Client: How does a small helical binder cover exposed hydrophobic side chains surrounded by arginines and lysines? That is the problem on small ribosomal subunit protein bS6 from an Acidobacteriota bacterium.

The target: MSMRRYEVVFVLAPTLTEDEVEQAIESFTKTARDKGAEVASVDKWGKRRLAFRVGKHSDGFYVVMTLNEESGTAVTELERRFKVTDSVIRFLSVRTDLALKRADKFKKEREARRQKRPAPVRDRAGRQEMEDALAAAEPAEKQEE

My starting binder: GRSAEEEVEELEEELEELAEEHPPYLPEYADVLEIVRAMGDKNVERARRYLEYFLAVYEEAAQ

Predicted structure:
């Protein structure tokens, strides 16, 4: 069994004070370590605008924690805690050692599919086409073919 | 060429199509997209890696 590498992103409510943010990070770091994970880094990205509002929040405080562990025990426990912690408004876990292998394979398959097609009519010289029709809000616009 | 931002947009569109019938044990598409977009203008390569990861996960779940 080899070590697994995770990146755990969690977003804290922007209403937390700096002390509350630091306490949350310390608490989650301890949670991961108590489950046997190595916390390789904790990157505070600061307050950033959310792409979609979460309740009344348009901002969030972003933290990325990088973990190494033999199983998913620490990541699983962190996610359980995030779900019941009101100040965590979003979270996401990625297994990066697995993602790199699968991403490379999937990327090659996408590129192979694109190369098999004749020139990507929809993307370049394209069929003008449905994208123009959608921009005009008339999906059945006349096609010049 | 495509820019890195254009690649991310394509991955988002692919993920949206796969997520229409996502299994309940995977994150909601909107949650994935929110975090990816919040990172995208600050770390496009991380956003791309995350999208490719979730595309692979969703594809395996949909098999």

Consultant: Binder helices 2 and 3 lie across the target's sheet, reaching a neighboring loop and helix. All structures and outcomes here are computed predictions, plausible but unmeasured. Each mutant is compared with the reference, the best design so far. Residues are the binder's unless assigned to the target.

Client: Should I prioritize R2->Y/R37->Y/R49->H?

Consultant: No, predicted binding falls. In the reference, R2 and R49 form salt bridges with target E111 and E7, and R37 touches target A51. Losing those charge pairs may matter, but the mutant cannot be placed reliably.

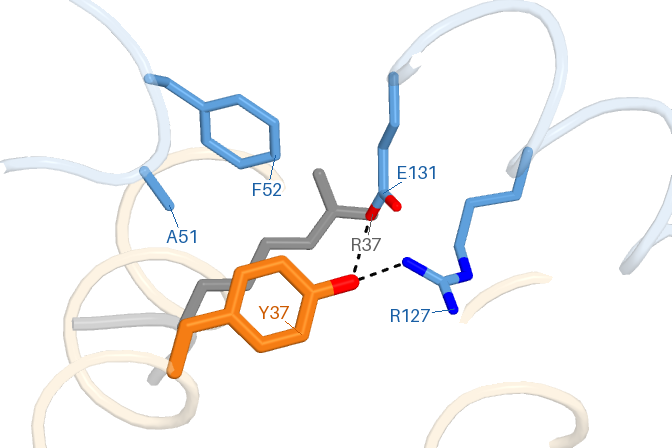
R37->Y near target A51 and F52, with the old side chain gray, the new orange and target residues blue. Each close-up shows one of several predicted models, with close polar atoms joined by dashes; a bond that most other predictions lack is treated as absent in the text.

Client: Does Y53->F/E60->Y disrupt association?

Consultant: Yes, in the prediction. Y53, resting against target V94, R95 and A99, loses its hydroxyl, and E60 loses the charge that pairs with target R102. Either could be responsible; the new pose is uncertain.

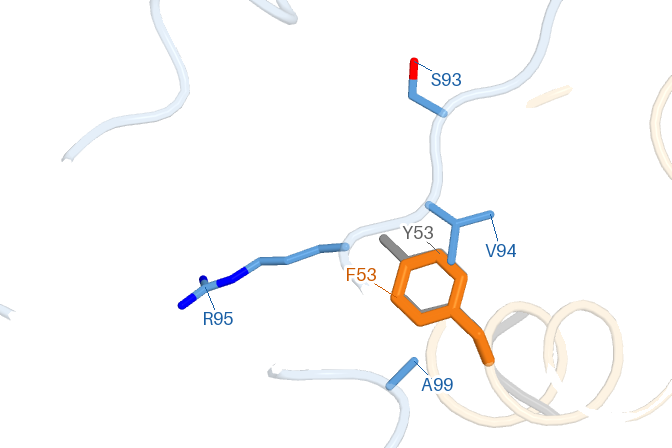
Y53->F overlaid on the earlier pose, near target V94, R95 and A99.

Client: Would D31->Y/K42->D help or hurt?

Consultant: Neither, as modelled, so the reference stays. Y31 replaces a salt bridge to target R90 with packing. D42 gives up contact with target W45 but removes a positive charge beside target R48. Gains and losses may cancel as the binder shifts.

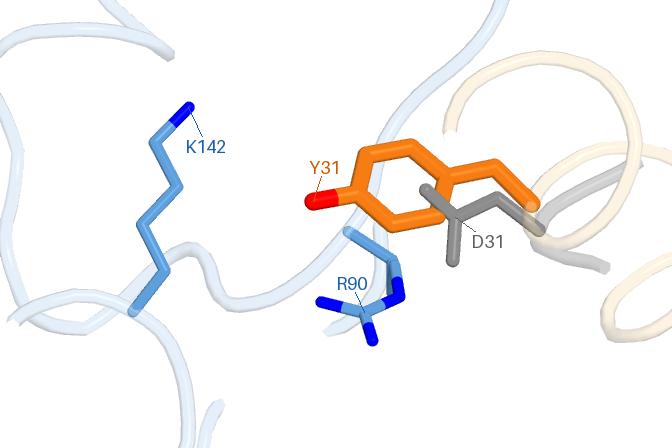
D31->Y near target R90, with the old binder overlaid on the new pose.

Client: Verdict on R46->I/L55->W?

Consultant: Predicted to be strongly detrimental. Isoleucine cannot keep R46's salt bridge to target E7, while L55 has no stable contact to lose. That suggests the bridge matters, though without a trustworthy pose, tryptophan's bulk remains a suspect.

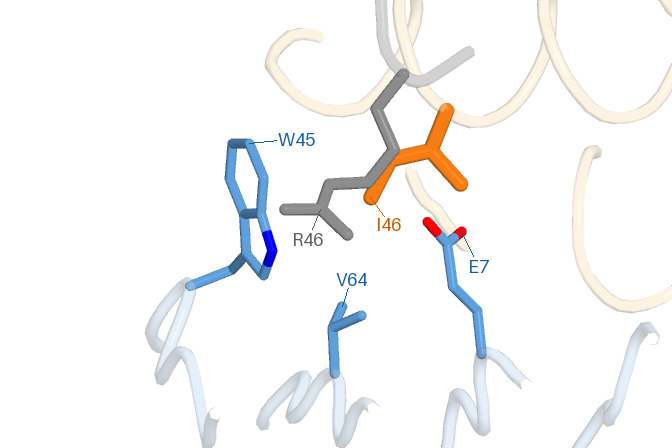
R46->I near target E7, W45 and V64.

Client: In which direction does L33->R/E52->Q/F54->W push binding?

Consultant: Predicted binding stays put, as does the reference. R33 leaves target F52, and Q52 keeps target A103 but loses the bridge to target R110. W54 still touches target L92 and adds a hydrogen bond to the target's S93 backbone, perhaps compensating.

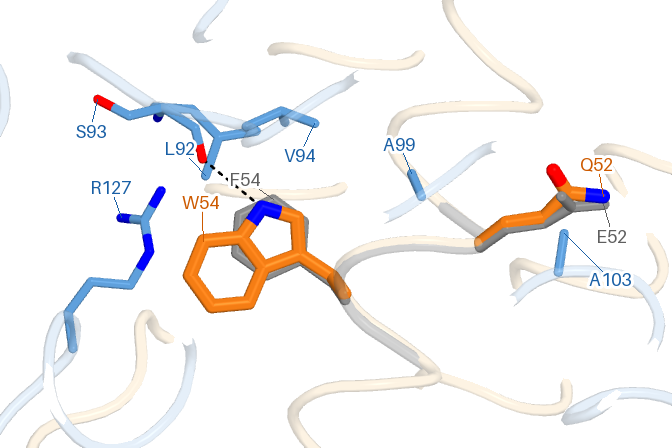
F54->W/E52->Q near target L92, S93 and A103, with the old binder overlaid on the new pose.

Client: How does R46->N/E52->R change affinity?

Consultant: It is expected to lower it. The original residues pair with target E7 and R110 respectively. Asparagine lacks the charge, and R52 would face a basic stretch, so electrostatics may explain it, although the placement is unclear.

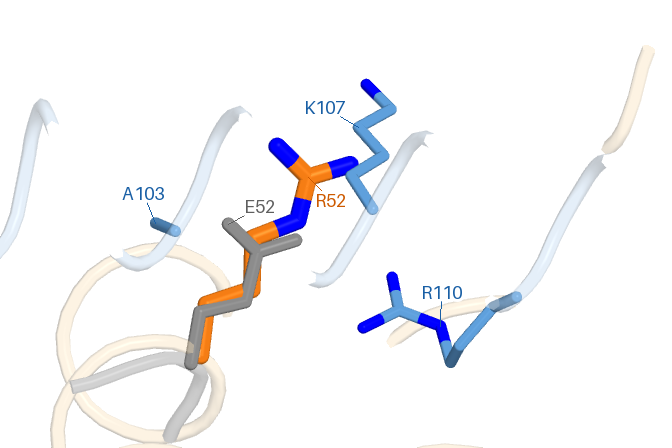
E52->R overlaid on the earlier pose, near target A103, K107 and R110.

Client: Is L33->V/R48->E/E59->V worth prioritizing?

Consultant: No, computed binding drops, leaving no dependable pose. The valines may reach less well where L33 meets target F52 and E59 meets target F106. Reversing R48's charge should suit nearby target K107, but its own effect is hidden.

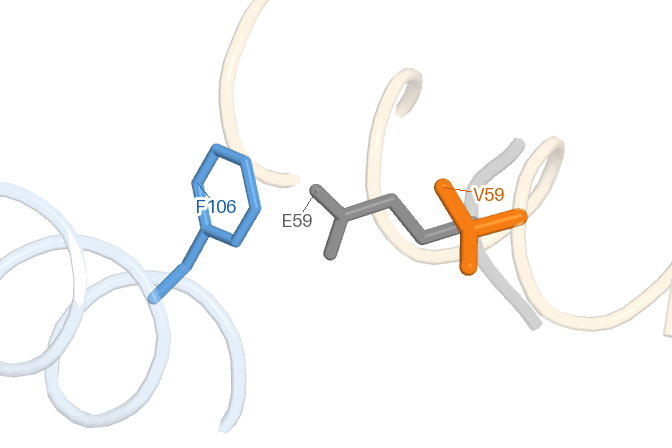
E59->V beside target F106.

Client: Does A30->E/Y58->F disrupt association?

Consultant: No, modelled association improves, and this becomes the reference. Position 30 only grazes target F52 before and after, and position 58 has no steady partner. The binder shifts, bringing Y50 against target L92 and separating R2 from target E111, but the contacts don't clearly explain the gain.

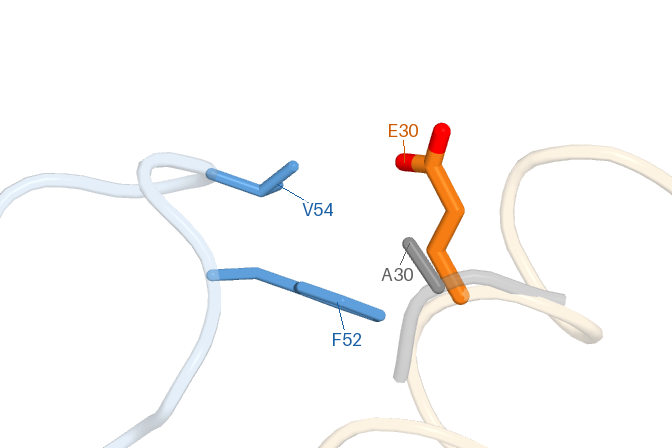
A30->E near target F52 and V54, with the old binder overlaid on the new pose.

Client: Would E30->M/A38->M/R49->W help or hurt?

Consultant: Hurt badly, by prediction. E30 and R49 only brush the target, whereas A38 sits against target Y62, its backbone hydrogen-bonded to target R48. Methionine may crowd that spot, though no reliable pose confirms it.

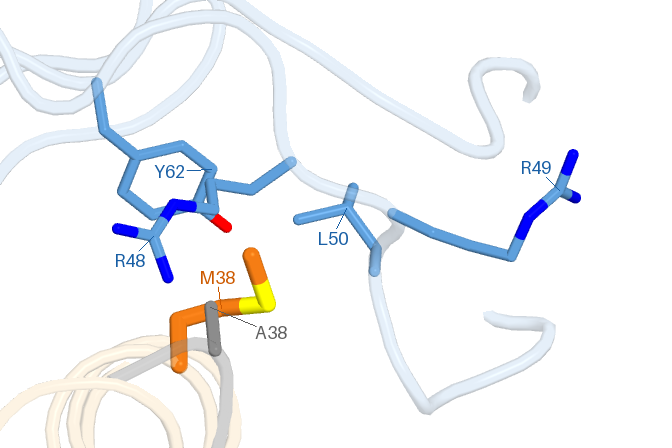
A38->M overlaid on the earlier pose, near target R48 and Y62.

Client: Your verdict on E34->Y/Y50->R?

Consultant: Very detrimental to predicted binding, with the pose unresolved. E34 pairs with target R90, while Y50 hydrogen-bonds to target E7 and covers target V9, L92 and V94. Removing a salt bridge while putting charge on a hydrophobic patch is plausibly costly.

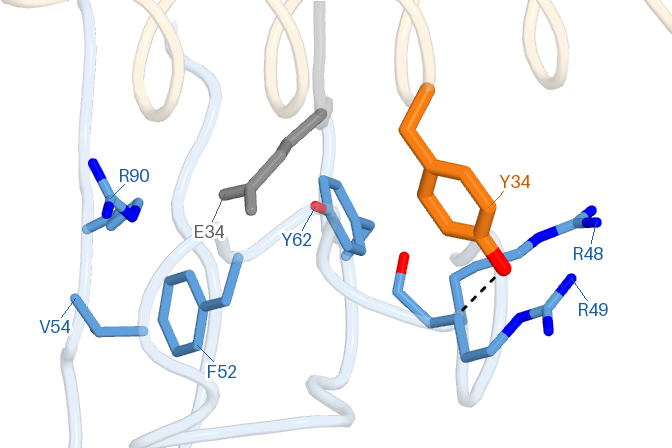
E34->Y near target F52, Y62 and R90.

Client: Which way does R37->F/A62->Y push binding?

Consultant: Sharply downward, as computed. Position 37 trades target F52 for target A51, and position 62 loses a glancing touch with target P118. The binder shifts, but these modest changes hardly explain the drop.

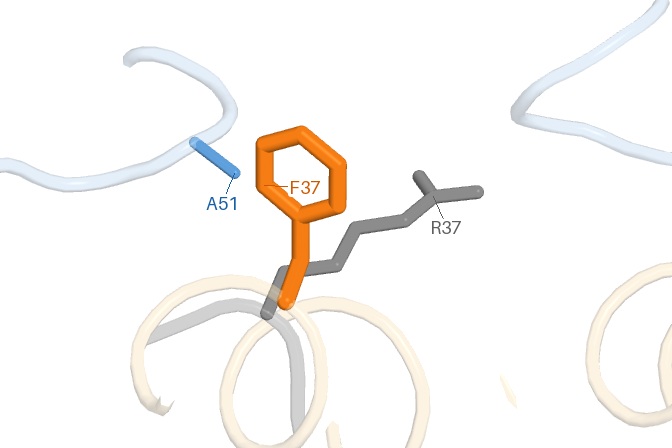
R37->F near target A51, with the old binder overlaid on the new pose.

Client: What does P24->E/E28->L do to affinity?

Consultant: It lowers predicted affinity. E28's salt bridge with target R127 gives way to a faint leucine contact with target L92. Position 24 has no stable partner either way, though replacing proline could alter the start of helix 2.

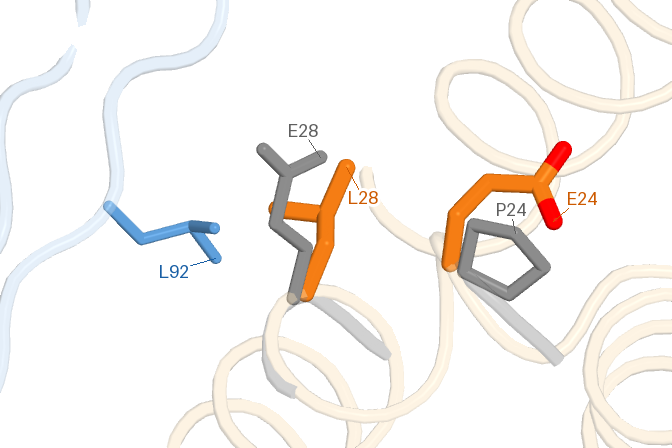
P24->E/E28->L with target L92, the old binder overlaid on the new pose.

Client: Should I prioritize L33->I/E34->D/A56->E?

Consultant: Yes, predicted binding rises, making this the reference. I33 gains contact with target F52. D34 keeps the bridge to target R90 and adds hydrogen bonds to the target's Y62 and A51 backbone, suggesting the shorter acid fits better. Position 56 goes from grazing target F106 to resting on it, and hydrogen-bonds to the target's R102 backbone. No single mutation can take the credit.

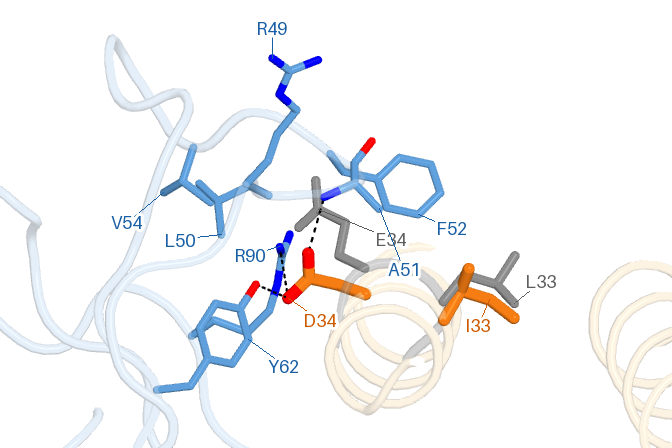
L33->I/E34->D near target A51, F52, Y62 and R90.

Client: Does R48->E/E52->L disrupt association?

Consultant: No, it promotes modelled association, and both mutations join the reference. Position 48, previously unengaged, forms a salt bridge with target K107. Position 52, previously marginal, nestles against target A103, F106 and K107. This target helix seems to welcome a hydrophobic side chain with an acid alongside.

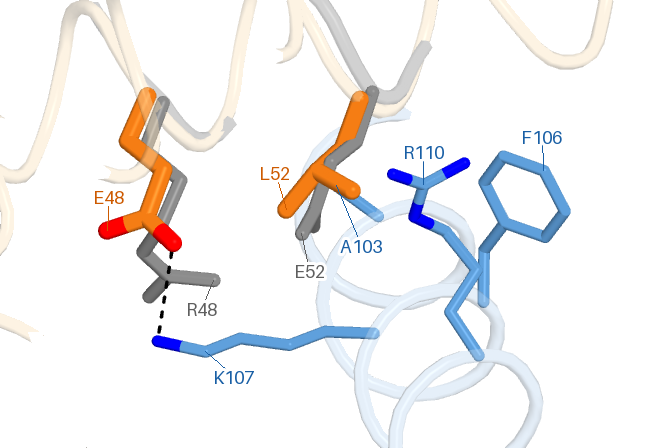
R48->E/E52->L near target A103, F106 and K107, with the old binder overlaid on the new pose.

Client: Would D41->W/E56->D help or hurt?

Consultant: It is predicted to hurt greatly. W41 loses the salt bridge to target R48 and finds no replacement. D56 still pairs with target R102 but no longer reaches target F106. Either loss may contribute.

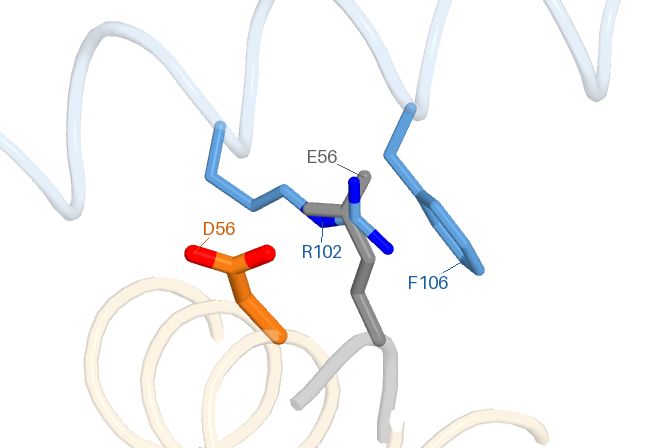
E56->D near target R102 and F106.

Client: Verdict on E28->S/K42->R/V57->K?

Consultant: Strongly detrimental, as modelled. Position 28 has no steady contact before or after, and position 42 stays against target W45. K57 puts a positive charge beside target R102, which valine only skims, so repulsion is a plausible cause.

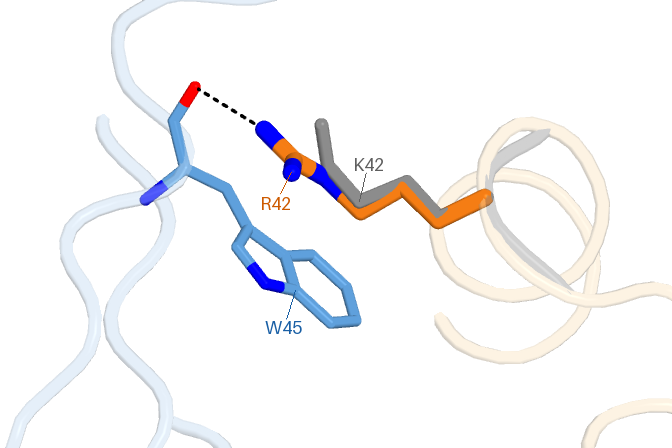
K42->R beside target W45.

Client: In which direction does D31->T/V36->L push binding?

Consultant: Far downward, by prediction. T31 reduces the salt bridge with target R90 to a hydrogen bond, while position 36 remains unengaged. D34 also loses target Y62, and E10 loses target R114, so the damage may extend through the polar network.

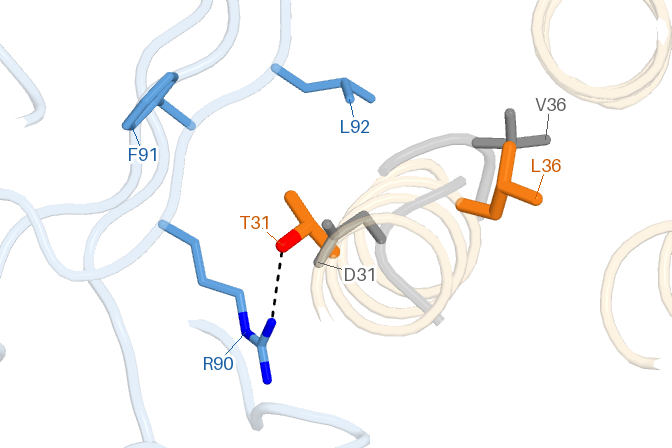
D31->T/V36->L with target R90, F91 and L92.

Client: Which design comes out best?

Consultant: The one carrying A30->E/L33->I/E34->D/R48->E/E52->L/A56->E/Y58->F, with a confidently modelled interface and far better predicted binding than the start.

Its sequence: GRSAEEEVEELEEELEELAEEHPPYLPEYEDVIDIVRAMGDKNVERAERYLLYFLEVFEEAAQ

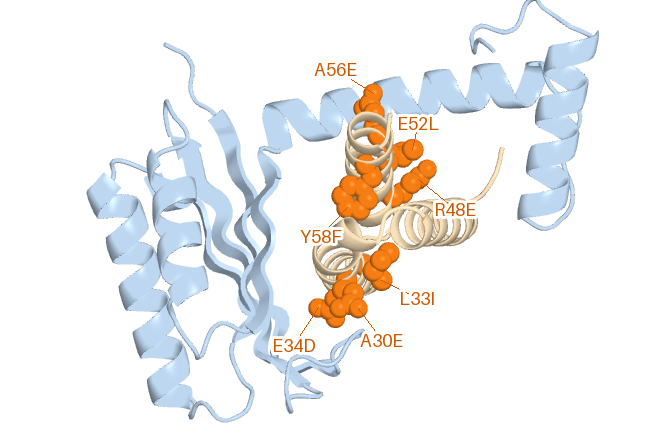
The final complex, target pale blue and binder pale orange, with side chains that differ from the start as orange spheres.

Client: So what does this target want?

Consultant: The predictions favor a hydrophobic center edged with acids, though grouped mutations leave individual roles inferred. I35, Y50, Y53 and F54 cover the target's sheet around V9, L92 and V94. I33 meets target F52, and L52 fits against target A103 and F106.

Around them, the favored acids are D31 and D34 for target R90, D41 for target R48, E48 for target K107, and E56 and E60 for target R102. Target E7 calls instead for positive R46 and the hydroxyl of Y50.

The predictions argue against stripping those charge pairs, adding bulk at position 38, or placing positive charge at positions 50, 52 or 57.